# Side-chain swaps in a nanobody against YsxB-like protein

Target, YsxB-like protein: MIDITVRKDRLTVSGHAGYAASGEDIICAAVTALSITLFKSLTDLTEDKIEYDVQPGWVDVKYRDLSEKAKALVDSFFIGICLVADEFPGYIRIL

Starting nanobody, numbered sequentially along the chain: DVQLQASGGGSVQAGGSLRLSCVASQNLDDDVVMGWYRQVPGSQRERVALIYLDVAVSAGSVEGRFTISRDNAKNSIYLQMNNLKPEDSAVYYCRADDEDPYWGQGTQVTVSS

All structures and changes in binding described here were computational predictions, not laboratory measurements.

## CDR1 and the CDR2 contacts with the target helix

The first design put isoleucine in place of Val33 in the binder's CDR1, and predicted binding was essentially unchanged. Both side chains rested against target Val6, so the extra carbon apparently added little. The starting sequence remained the running best.

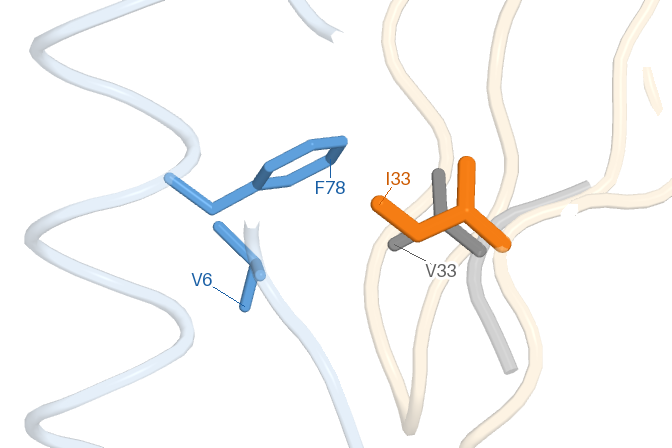
Isoleucine (orange) in place of Val33 (gray), with target Val6 and Phe78 in blue. Dashes in these pictures mark polar contacts in a single prediction; the text follows the consensus of the predictions, so the two can differ.

Histidine in place of Asp31 in CDR1, with isoleucine in place of Val55 in CDR2, was predicted to impair binding. Asp31 had lain against target Lys8, and Val55 against Asp75 and Ile79 of the target helix. This design could not be placed reliably, leaving the cause open.

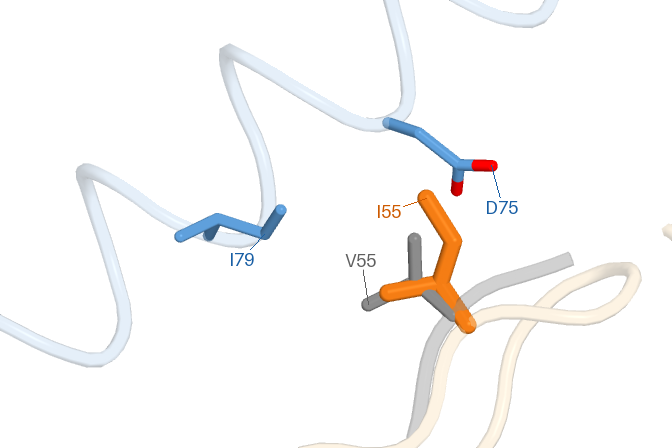
Isoleucine in place of Val55, overlaid on the earlier pose beside target Asp75 and Ile79.

Pairing the same isoleucine at 55 with serine in place of Asp98 in CDR3 greatly impaired predicted binding. Asp98 had only grazed target Arg7, and again no dependable pose emerged. The shared swap suggested limited room at position 55, although it was never tested alone.

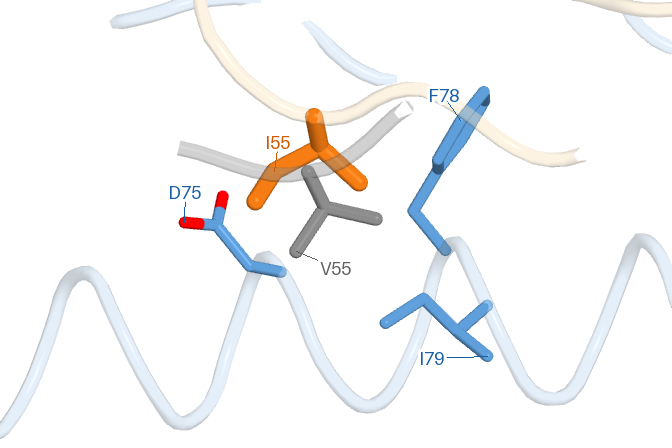
Isoleucine in place of Val55, with target Asp75, Phe78 and Ile79.

Two CDR2 swaps, histidine in place of Val55 and aspartate in place of Ala59, were predicted to impair binding severely. The complex was too uncertain to interpret. Histidine may have fitted poorly against the helix, or the new carboxylate may have repelled target Asp86, which Ala59 had lightly touched.

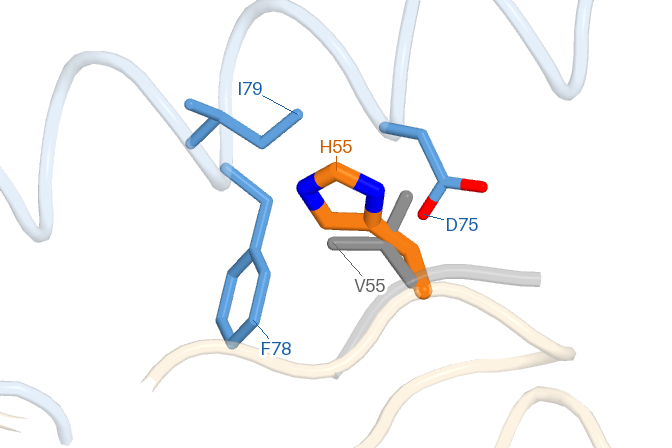
Histidine in place of Val55, overlaid on the earlier pose beside target Asp75, Phe78 and Ile79.

## Around target Val6, Val74 and Phe78

Phenylalanine in place of Tyr52 in CDR2 was predicted to improve binding greatly. The ring still lay against target Val6, Val74 and Phe78, and binder Arg95 gained a hydrogen bond to the backbone of target Leu95. Removing the hydroxyl probably spared the cost of burying a polar group on this nonpolar patch. This design became the running best.

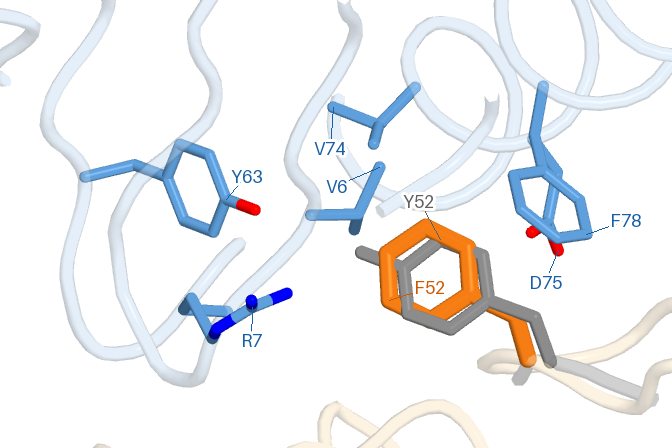
Phenylalanine in place of Tyr52, among target residues including Val6, Val74 and Phe78.

With asparagine in place of Leu53 and phenylalanine in place of Val57, both in CDR2, predicted binding stayed about level. Leu53 had packed against target Lys71, Val74 and Asp75, whereas asparagine only brushed Lys71 and Asp75. Position 57 shifted from target Phe78 and Cys82 to Cys82, Leu83 and Asp86, while binder Arg47 lost its salt bridge to Asp86. The new ring may have offset these losses, and neither swap was kept.

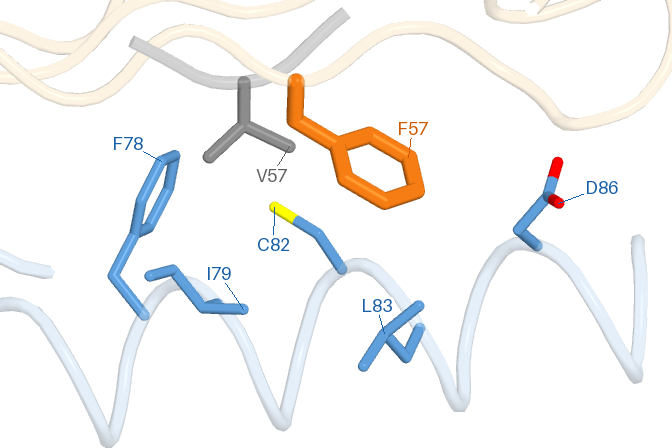
Phenylalanine in place of Val57, with target Phe78, Ile79, Cys82, Leu83 and Asp86.

Methionine in place of Val33, together with glutamate in place of Asp100 in CDR3, improved predicted binding. Methionine touched target Val6 and Phe78, as valine had in the running best, and position 100 remained at the fringe of target Arg7. Binder Leu50 gained packing against target Ile94, but the contacts did not reveal which swap helped. Both were carried into the new running best.

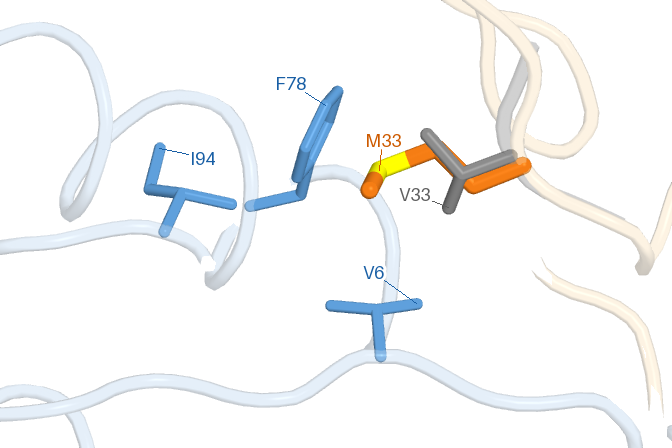
Methionine in place of Val33, with target Val6, Phe78 and Ile94.

The next design carried serine in place of Leu53 and alanine in place of Asp98, and was predicted to impair binding sharply. Leu53 had covered part of the helix, and Asp98 had by now formed a main-chain hydrogen bond with target Lys8. Without a trustworthy pose, the fate of those contacts was unknown.

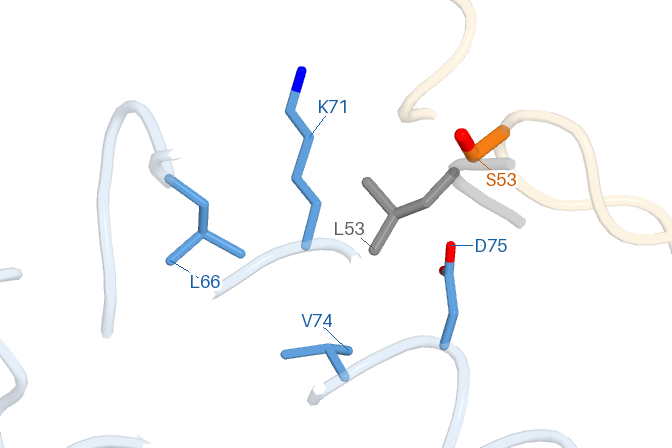
Serine in place of Leu53, with target Leu66, Lys71, Val74 and Asp75.

On its own, alanine in place of Leu53 greatly impaired predicted binding. Alanine reached target Lys71 but no longer Val74 or Asp75, and binder Phe52 lost its packing on target Val6 and Phe78. Leucine's bulk therefore seemed both to cover the helix and to help seat the neighbouring ring.

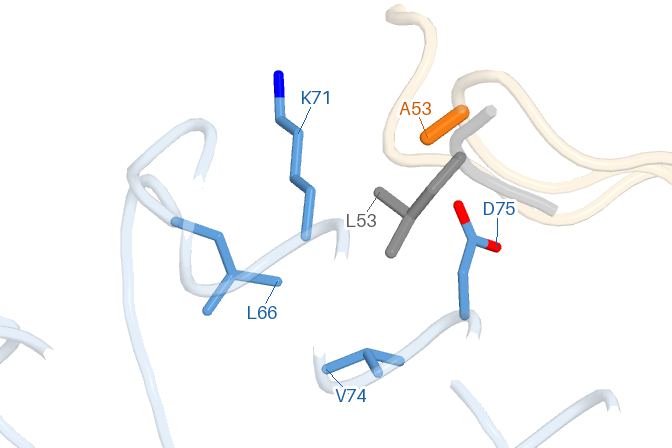
Alanine in place of Leu53, with target Leu66, Lys71, Val74 and Asp75.

Isoleucine in place of Met33 and arginine in place of Phe52 were together predicted to impair binding severely. Position 33 kept its partners. Arginine retained target Val74 and Phe78, formed a salt bridge with Asp75 and hydrogen-bonded to the Lys71 backbone, but lost Val6. Binder Leu53 also parted from target Val74. The new polar bonds may not have repaid the cost of a charge on this nonpolar surface, though the swaps were not separated.

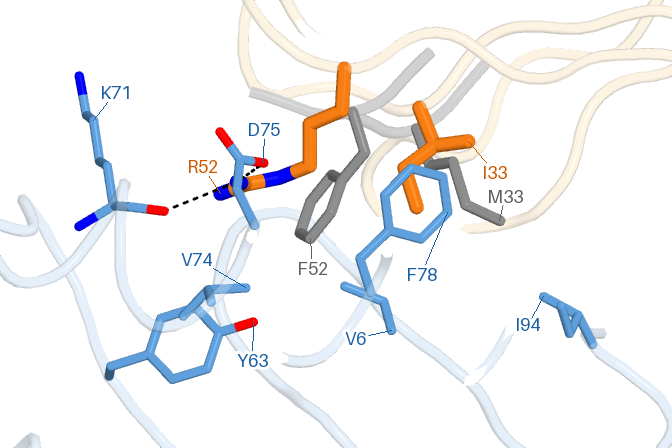
Arginine in place of Phe52 and isoleucine in place of Met33, near target Val6, Lys71, Val74, Asp75 and Phe78.

## Around target Lys8 and Lys71

Glutamate in place of Asp98 made no appreciable difference to predicted binding and was not kept. The hydrogen bond with target Lys8 persisted, as might be expected for a bond between two backbones.

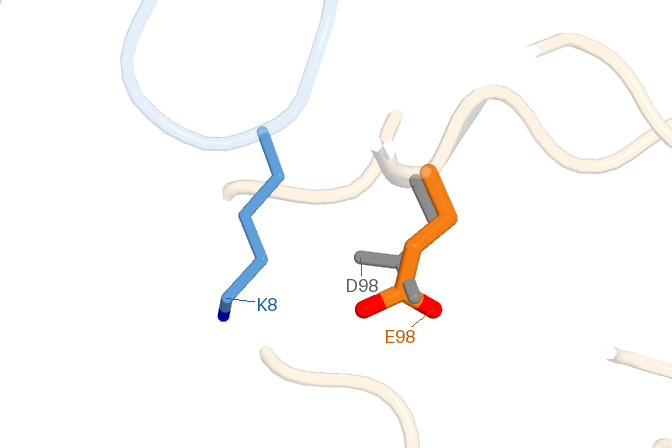
Glutamate in place of Asp98, beside target Lys8.

Asparagine in place of Asp30 in CDR1 left predicted binding much the same, and the running best stood. Asp30 had formed a salt bridge with target Lys71, whereas asparagine found no consistent partner. That bridge apparently contributed little, as is common for charge pairs exposed to water.

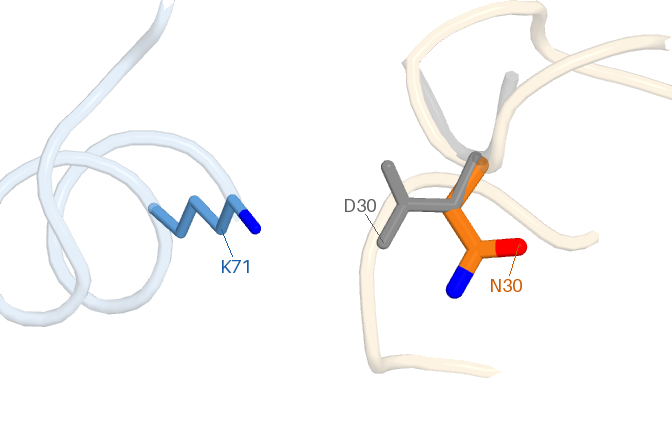
Asparagine in place of Asp30, with target Lys71.

Combining leucine in place of Phe52 with serine in place of Leu53 was predicted to impair binding greatly. Leu52 touched target Asp75 and Phe78 but lacked the ring's contacts with Val6 and Val74. Ser53 traded packing on the helix for a hydrogen bond to target Asp75. Reduced nonpolar coverage was a likely cause.

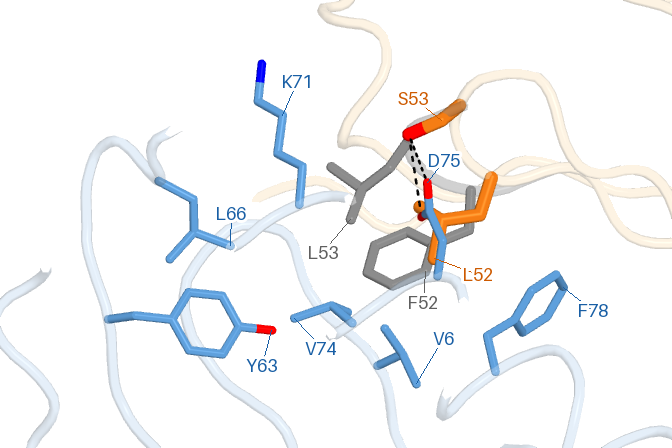
Leucine in place of Phe52 and serine in place of Leu53, near target Val6, Lys71, Val74, Asp75 and Phe78.

## Target Arg7 and the C-terminus

Isoleucine in place of Leu50 in CDR2, with aspartate in place of Arg95 in CDR3, sharply impaired predicted binding. Leu50 had rested on target Phe78 and Ile94. Arg95 had bonded to the backbone of target Leu95, despite lying near the like-charged target Arg7. Aspartate could not donate that side-chain bond, but no reliable pose was available to show which swap mattered.

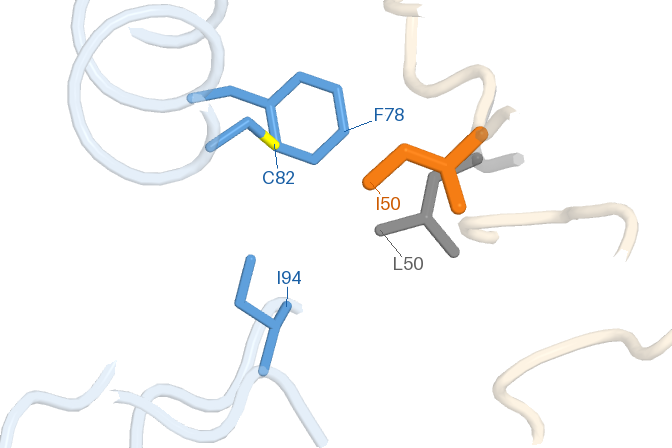
Isoleucine in place of Leu50, with target Phe78, Cys82 and Ile94.

A design with isoleucine in place of Met33 and alanine in place of Asp98 was predicted to impair binding greatly. Isoleucine still met target Val6 and Phe78, but the backbone hydrogen bond at position 98 moved from target Lys8 to Arg7. Binder Val32 lost contact with target Lys8, and binder Arg47 with target Ile94. The loops may have shifted, through either swap or both.

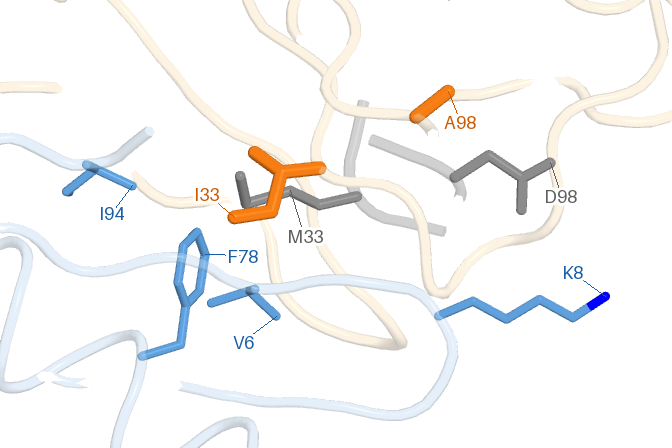
Isoleucine in place of Met33 and alanine in place of Asp98, with target Val6, Lys8, Phe78 and Ile94.

In CDR3, tryptophan in place of Asp97 and glutamate in place of Pro101 impaired predicted binding. Asp97 had made a salt bridge with target Arg7 and a main-chain bond with Lys8. Tryptophan instead lay on target Ile94 and Leu95 and bonded to the Leu95 backbone, while binder Arg47 and Leu50 lost contact with Ile94. Position 101 stayed peripheral. The new contacts seemingly displaced more useful ones.

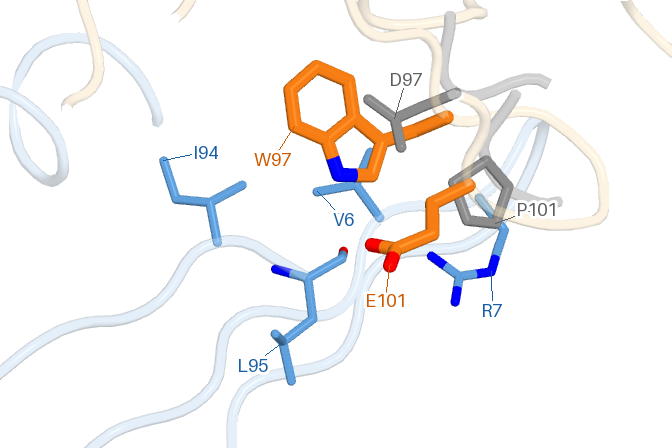
Tryptophan in place of Asp97 and glutamate in place of Pro101, with target Val6, Arg7, Ile94 and Leu95.

Serine in place of Leu53, paired with glutamate in place of Asp97, was predicted to impair binding severely. Serine hydrogen-bonded to target Lys71 but gave up leucine's packing. Glutamate kept the salt bridge to target Arg7 and touched Leu95 but lost the Lys8 bond, and binder Met33 moved off target Val6. The result fitted the other small residues tried at 53, although glutamate may have contributed.

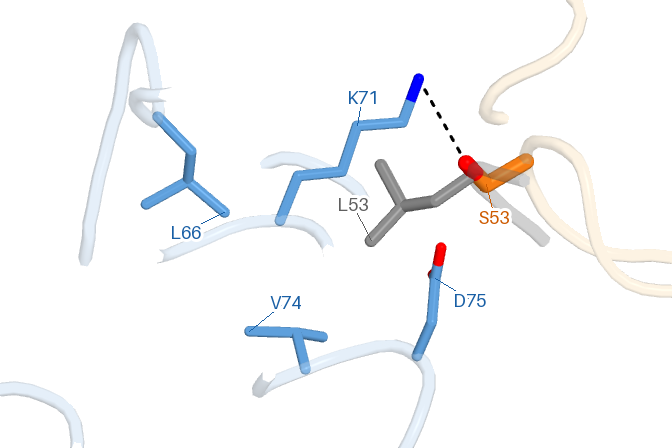
Serine in place of Leu53, beside target Leu66, Lys71, Val74 and Asp75.

## The whole interface

The best design overall carried methionine in place of Val33, phenylalanine in place of Tyr52 and glutamate in place of Asp100. It was predicted to bind far better than the starting nanobody, with moderate confidence in the modelled interface.

Final sequence: DVQLQASGGGSVQAGGSLRLSCVASQNLDDDVMMGWYRQVPGSQRERVALIFLDVAVSAGSVEGRFTISRDNAKNSIYLQMNNLKPEDSAVYYCRADDEEPYWGQGTQVTVSS

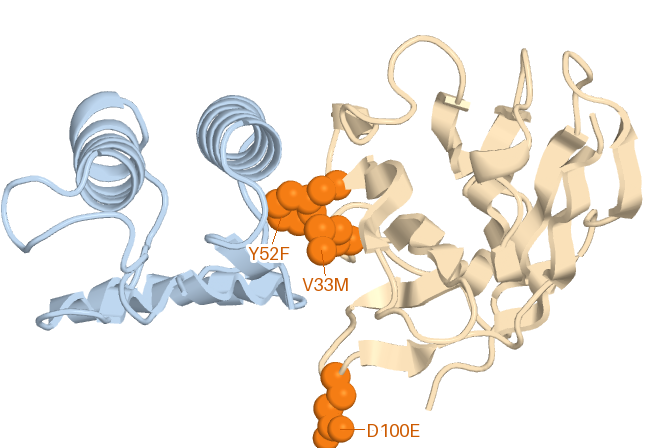
The final complex, with the target pale blue, the binder pale orange and the swapped side chains as orange spheres.

The predictions favored nonpolar coverage of target Val6, Val74 and Phe78. Phenylalanine at binder position 52 gave the clearest gain, supported by leucine at 53. Methionine at 33 was favored too, though tested only alongside Glu100. Leu50 and Val55 completed the packing, while Arg95, Asp97 and Asp98 engaged the target's C-terminus, Arg7 and Lys8. Evidence for keeping these five came from paired swaps, and glutamate served about equally well at 98.

The predictions disfavored tyrosine at 52 and alanine at 53, along with designs that included arginine or leucine at 52, serine at 53, larger residues at 55 or small uncharged ones at 98. New hydrogen bonds and salt bridges did not rescue predicted binding in designs that gave up the central nonpolar packing.